# Side-chain swaps in a minibinder against HypA

The target was the hydrogenase maturation factor HypA from Bacillota.

Target sequence: MHELAIMQSVVNVCEREAKSRGFRRVESITLSVGAVSGIVPECLYDFFPTAAKGSVAEGARLVTHTIPASIDCPDCGYSGEISGTECPRCGGWGYKLRQGREFYIESLEVE

Starting binder sequence: KRINLAGDPDLRELLTLLAEFLNVLDEPEITREVFEEGLRLFIKLVRVIKRIMRKRGVSDDEGLMKIFRNIAEAFREFQRRYREQNQ

The predicted pose of the binder on its target:
Amino acid sequence: MHELAIMQSVVNVCEREAKSRGFRRVESITLSVGAVSGIVPECLYDFFPTAAKGSVAEGARLVTHTIPASIDCPDCGYSGEISGTECPRCGGWGYKLRQGREFYIESLEVE
Amino acid sequence: KRINLAGDPDLRELLTLLAEFLNVLDEPEITREVFEEGLRLFIKLVRVIKRIMRKRGVSDDEGLMKIFRNIAEAFREFQRRYREQNQ
């Protein structure tokens, strides 16, 4: 449900861009997906065909790029990627997420 | 022909907020804190949608209206769940 709604919105953006720019078909969609966005790319591939049926994006290739999670930790000065929930240098939880929650369309290939 | 949309900050904000919003709406227990976060994200989504519509001057943006309609329906269901859990 959640991923289907996301993919429906992606398709609606594709339809909007098609109308605005005058193209009729999307050949591929490249998405940027944050590692801690809560979105699993595998699920997007599963729901995309359903969302795209009957649209300019039907049959398009779906490509995802992962945006790694990274932090700035004011407690110890660490700045870098994170794979767990704690700062890898000091073990603290007071860091600020620099990136990793994003979700957006990076590019379209169109005809 | 390739269209670069990574440089469109409004579309990036819209889709990022949508993802965050839907994640909050998936919470099985809707505490006051969860509800307040969902409301905050809904308000931000409405503001971004209005901004996009104003910039293009399009009163008949079917794609954006579909996104808005779906968001509004999802939020109404979220409110209903909140009221049920917190009578």

All structures and outcomes described here were predicted computationally, and none was confirmed by experiment.

## R12G + L15I

Predicted affinity fell sharply with R12G + L15I. In the starting binder's first helix, R12 had rested against target Y104, and L15 against target F103, Y104 and I105. The new design could not be placed reliably on HypA. Glycine removes a side chain and, like β-branched isoleucine, is less suited to a helix, so either swap may have contributed. The starting design remained the incumbent, the best so far.

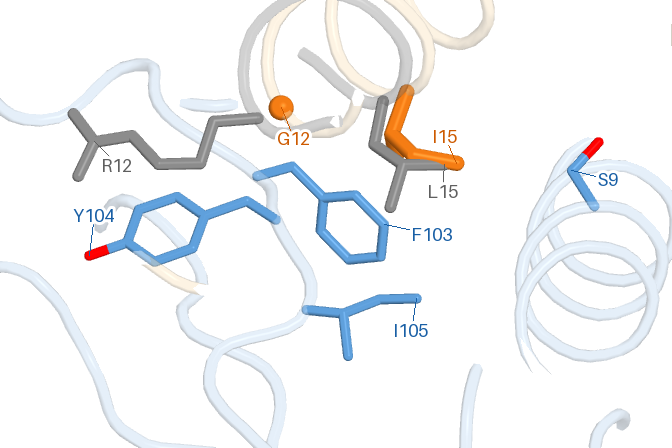
Binder swaps R12G and L15I near target F103, Y104 and I105, with old side chains gray, new ones orange and target residues blue. Dashes in these pictures mark polar contacts in a single prediction; some don't hold up in repeat predictions, and the text doesn't count them.

## L15Y + D26L + R56F

L15Y + D26L + R56F gave a much poorer predicted binder, with no dependable binding geometry. Binder D26 had hydrogen-bonded to target H2, and binder R56 had formed a salt bridge with target E17. Their nonpolar replacements could do neither, while tyrosine brought a hydroxyl to a largely hydrophobic site. These possible costs could not be separated.

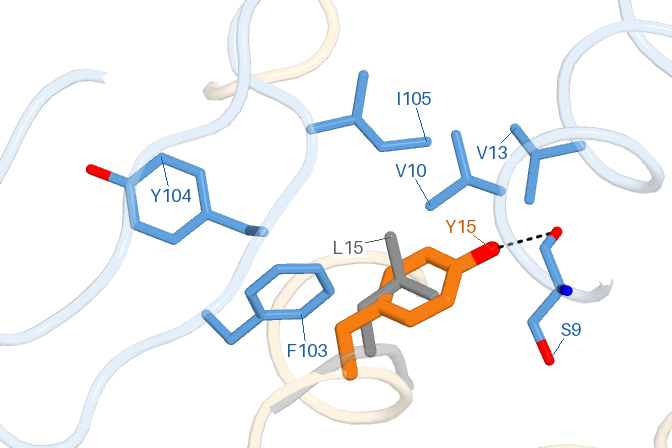
Binder swap L15Y among target V10, V13, F103 and I105.

## A6G + L15F

With A6G + L15F, predicted affinity rose. Binder F15 kept leucine's contacts with target strand residues F103, Y104 and I105 and also reached S9, V10 and V13 on the target helix, suggesting that the ring filled the space between them. In the binder loop, G6 retained a backbone hydrogen bond to target E106 and added one to I105, perhaps through glycine's greater backbone freedom. Binder A19 also gained contact with target I39. Both swaps entered the incumbent, with neither tested alone.

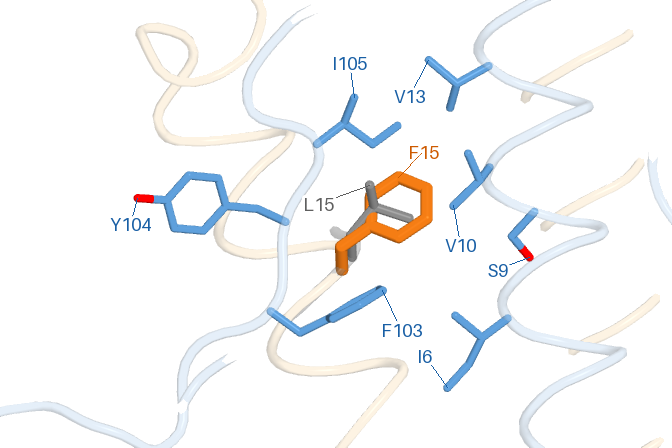
Binder swap L15F with target S9, V10, V13, F103, Y104 and I105.

## N4H + K66F

N4H + K66F lowered predicted affinity and was discarded. Binder H4, like asparagine, only grazed target E106 and S107, and binder F66 lay against target N12 as lysine had. Binder R12 even gained a hydrogen bond to target Y104, so the contacts did not explain the decline.

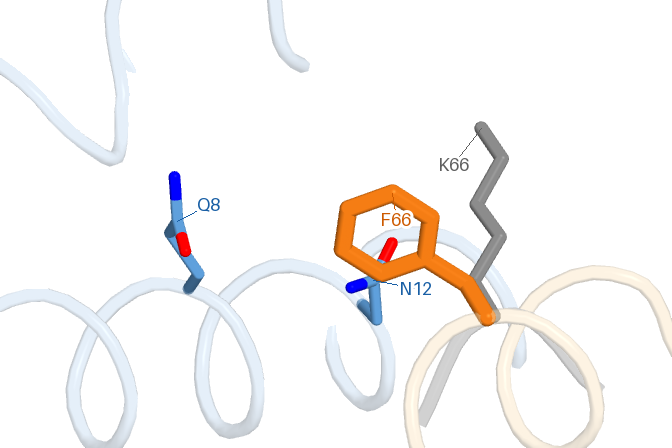
Binder swap K66F beside target Q8 and N12.

## L22V + E62I + K66F

The L22V + E62I + K66F design was a poorer predicted binder than the incumbent. Binder V22 still met target H2 and I6, position 62 had no persistent contact before or after, and F66 only brushed target N12. Binder L18 and N23 gained packing, but D26 came near the like-charged target E3. That repulsion, or the smaller side chain at position 22, may have outweighed the gains.

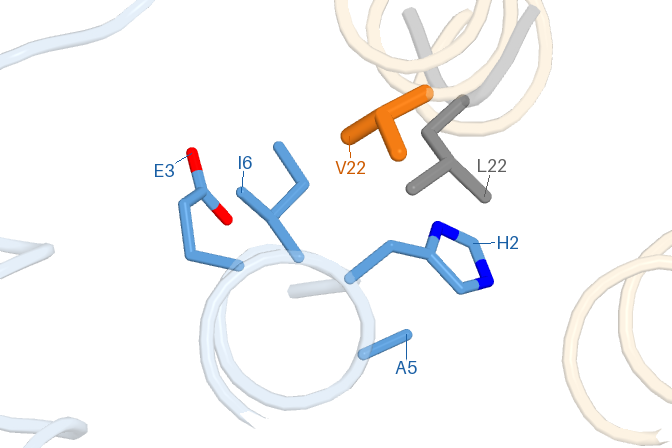
Binder swap L22V near target H2, E3, A5 and I6.

## R2A + R12Y

R2A + R12Y caused a large fall in predicted affinity. On the binder strand, A2 lost arginine's contact with target S107 and only skimmed L108 and E109. Binder Y12 touched target E102 as well as Y104, but binder F15 lost its own contact with Y104. The new ring may have disturbed its neighbour's packing.

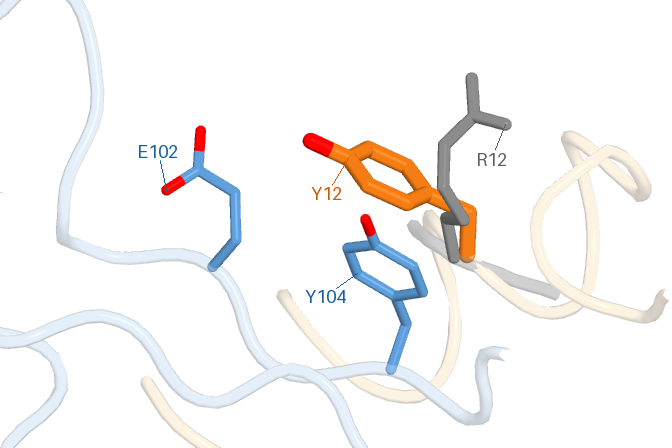
Binder swap R12Y beside target E102 and Y104.

## I3V + L64F

Predicted affinity fell with I3V + L64F. On the binder strand, V3 preserved the backbone hydrogen bond to target L108 and packing with R21 and V110, but no longer reached F23. In the third helix, binder F64 pressed on target R16, which leucine had only grazed, while binder L11 lost target V13. The bulkier ring may have shifted the fit against the target helix.

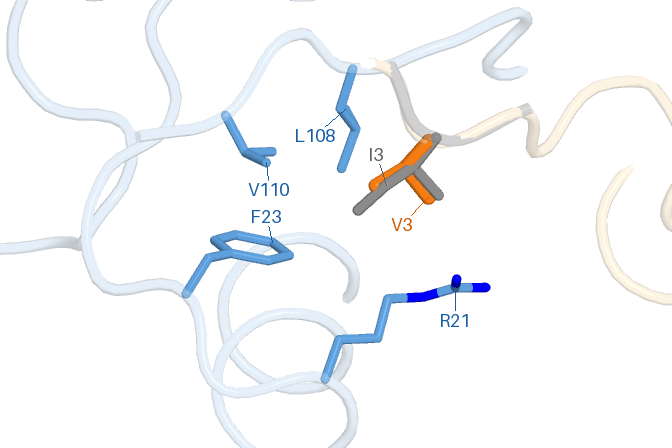
Binder swap I3V among target R21, F23, L108 and V110.

## D61E + K66A + I67M

D61E + K66A + I67M produced a far poorer predicted binder. Binder E61 maintained the salt bridge to target R16. However, A66 scarcely reached target N12, and M67 kept target S9 but lost N12, so both binder residues that had covered N12 withdrew. This plausibly contributed, as may the loss of packing between binder D26 and target H2.

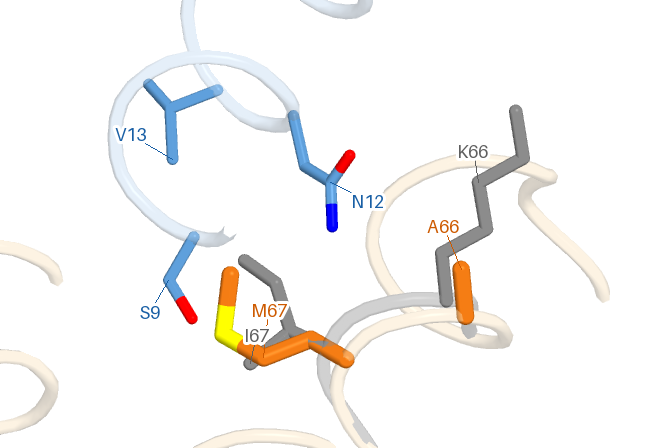
Binder swaps K66A and I67M near target S9, N12 and V13.

## F15V + T16E + N23T

After F15V + T16E + N23T, predicted affinity fell steeply, and no reliable complex emerged. Valine was probably too short to span the target helix and strand as binder F15 had. The other swaps altered hydrogen-bonding residues: binder T16 had engaged the backbone of target F103, and binder N23 that of target S37.

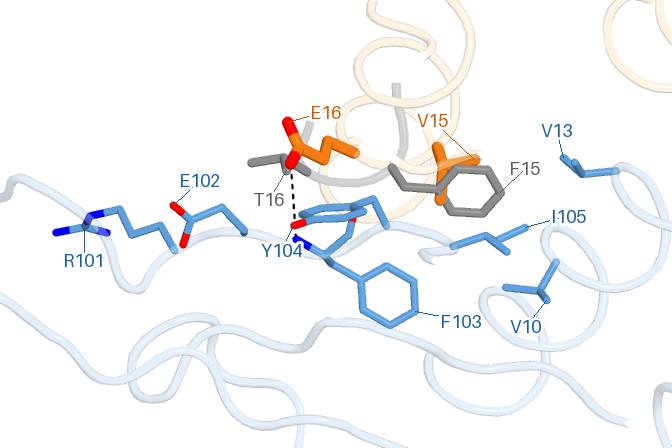
Binder swaps F15V and T16E with target V10, V13, E102 and F103.

## K1W + R12Y

K1W + R12Y made a much poorer predicted binder. Binder W1 kept lysine's backbone hydrogen bond and packing with target V110 and added F23. Binder Y12 again met target E102 and Y104, while binder F15 lost Y104 and T16 lost E102. Both designs containing R12Y thus fared badly, consistent with tyrosine displacing its neighbours, although the swap was never isolated.

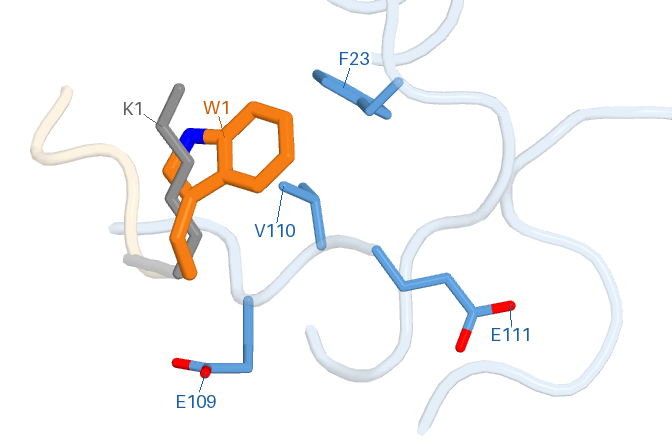
Binder swap K1W near target F23, E109 and V110.

## K1S + L22Y + V58D

K1S + L22Y + V58D yielded a better predicted binder. Binder Y22 retained target H2 and I6 and added A5, while nearby D26 gained packing and a hydrogen bond with target M1. The larger ring may have helped seat the binder helix at the target's N-terminus. Binder S1 gave up packing with target V110, kept their backbone hydrogen bond, and added a bond from its own backbone to target E109. Binder position 58 stayed without a stable contact. All three swaps joined the incumbent, their separate contributions unresolved.

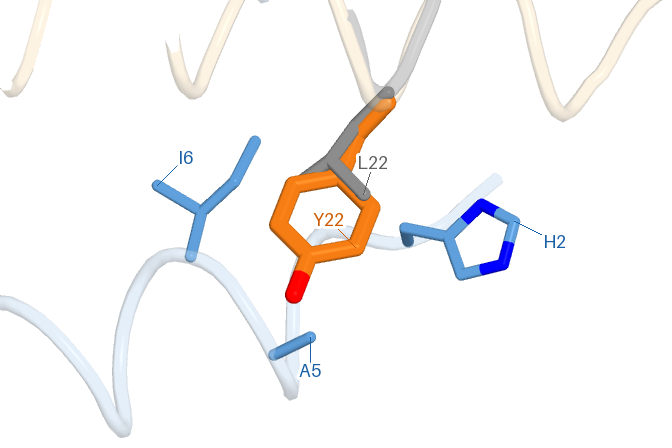
Binder swap L22Y beside target H2, A5 and I6.

## S1A + L5F

S1A + L5F reduced predicted affinity relative to the new incumbent. Binder A1 lacked the hydrogen bond to target E109. Binder F5 added target S107 to leucine's contacts with E17, I105 and L108, but adjacent G6 lost its backbone bond to target I105. Accommodating the ring may have pulled the loop out of position.

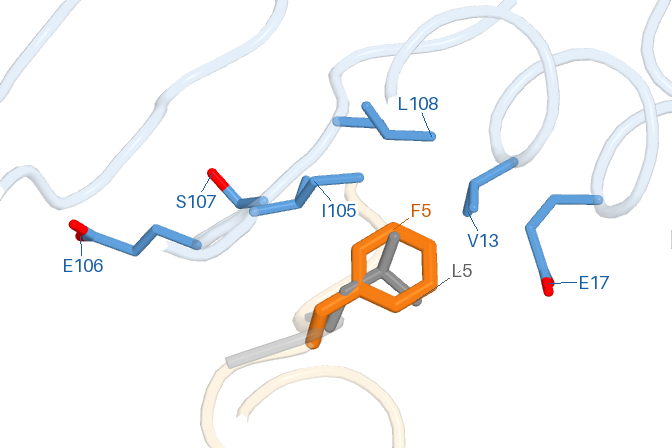
Binder swap L5F among target E17, I105, S107 and L108.

## I3V + I52L

Predicted affinity was essentially unchanged by I3V + I52L, and the incumbent stayed. Binder V3 again lost target F23, and binder R2 lost a hydrogen bond to target S107. In the second helix, the backbone of binder L52 bonded to target R16, which isoleucine had hardly touched. Either these changes offset one another or each mattered little.

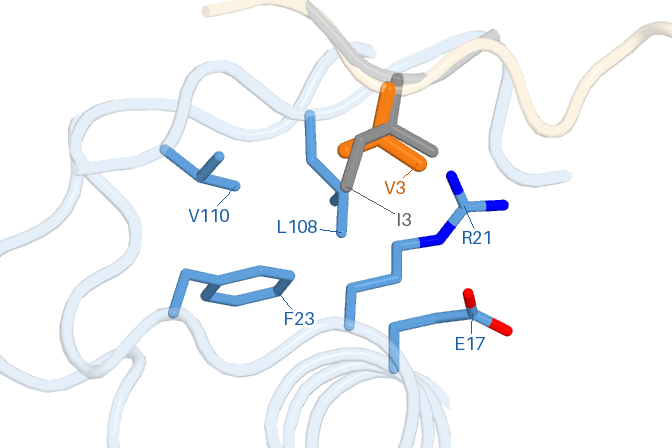
Binder swap I3V with target E17, R21, F23, L108 and V110.

## L18M + D60N

L18M + D60N gave a comparable predicted binder and was not retained. Binder M18 settled against target S9, where leucine had made only marginal contact, while neutral N60 gave up aspartate's salt bridge to target K19. The added packing may have balanced the lost charge pair.

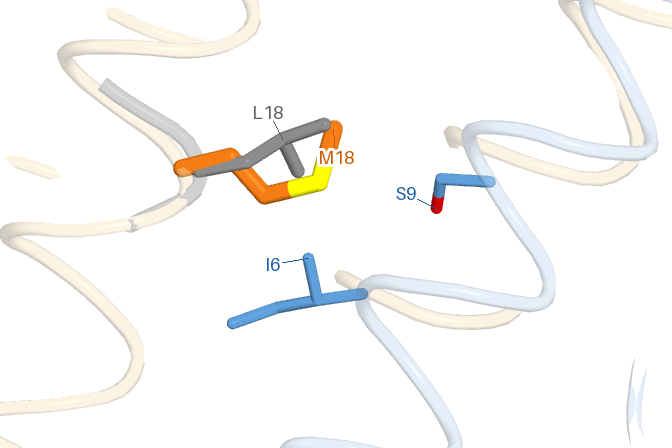
Binder swap L18M near target I6 and S9.

## L18Q + A19S + L64F

With L18Q + A19S + L64F, predicted affinity fell. Binder Q18 gained a hydrogen bond to target S9, but S19 lost target F103 while keeping I39. Binder F64 lay against target R16, as the incumbent's leucine did. Burying two polar groups may have cost more than the new bond repaid, although L64F had also appeared in an earlier decline.

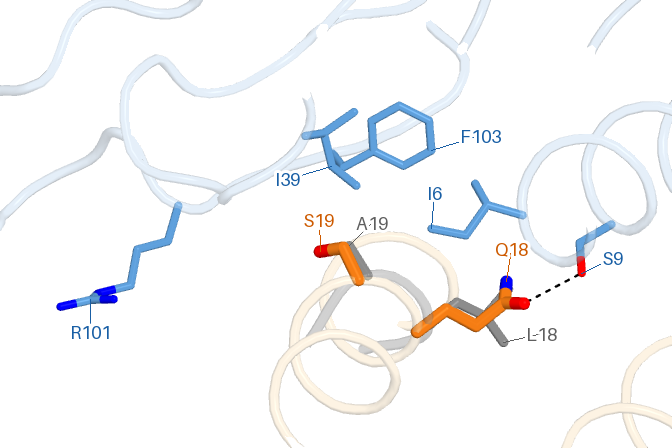
Binder swaps L18Q and A19S among target I6, S9, I39 and F103.

## R2F + F15E + D26Q

R2F + F15E + D26Q lowered predicted affinity greatly. Binder E15 hydrogen-bonded to the backbone of target I105 but lost S9, V10, V13 and F103, and its charge probably suited this hydrophobic site poorly. Binder F2 lost the hydrogen bond to target S107, and Q26 kept target H2 but released M1. Binder G6, A19 and Y22 also shed contacts, suggesting a broadly loosened interface.

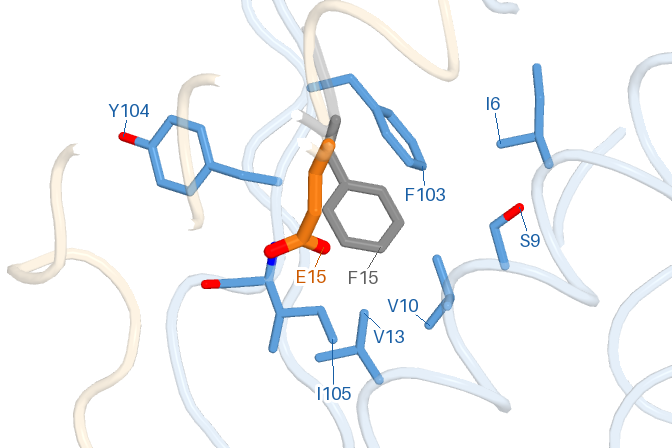
Binder swap F15E with target S9, V10, V13, F103, Y104 and I105.

## K1S + A6G + L15F + L22Y + V58D

The best design overall carried these five swaps and was a far better predicted binder than the start, with a confidently modelled interface.

Final binder sequence: SRINLGGDPDLRELFTLLAEFYNVLDEPEITREVFEEGLRLFIKLVRVIKRIMRKRGDSDDEGLMKIFRNIAEAFREFQRRYREQNQ

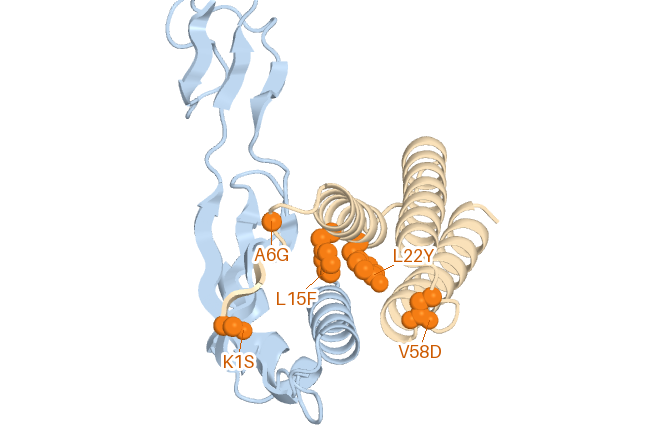
The final complex, with HypA pale blue, the binder pale orange and side chains that differ from the start as orange spheres.

The predictions favored a binder whose first residues paired through the backbone with target I105 to V110, with serine at position 1, aliphatic side chains at 3 and 5, and glycine at 6. On the binder's first helix, they favored phenylalanine at 15 to bridge the target helix and strand, small nonpolar A19 against target I39 and F103, and tyrosine at 22 near the target's N-terminus. Polar binder residues T16, N23 and D26 supplied hydrogen bonds around this core. Further along, acidic binder D61 paired with target R16, while binder K66 and I67 covered target N12.

Because swaps always came in groups, the cautions remained inferences. The predictions disfavored designs with β-branched, charged or hydroxyl-bearing residues at binder position 15, glycine or tyrosine in place of R12, phenylalanine at 5, 64 or 66, or reduced coverage of target N12. Added bulk tended to fare poorly when neighbouring residues lost packing or backbone hydrogen bonds.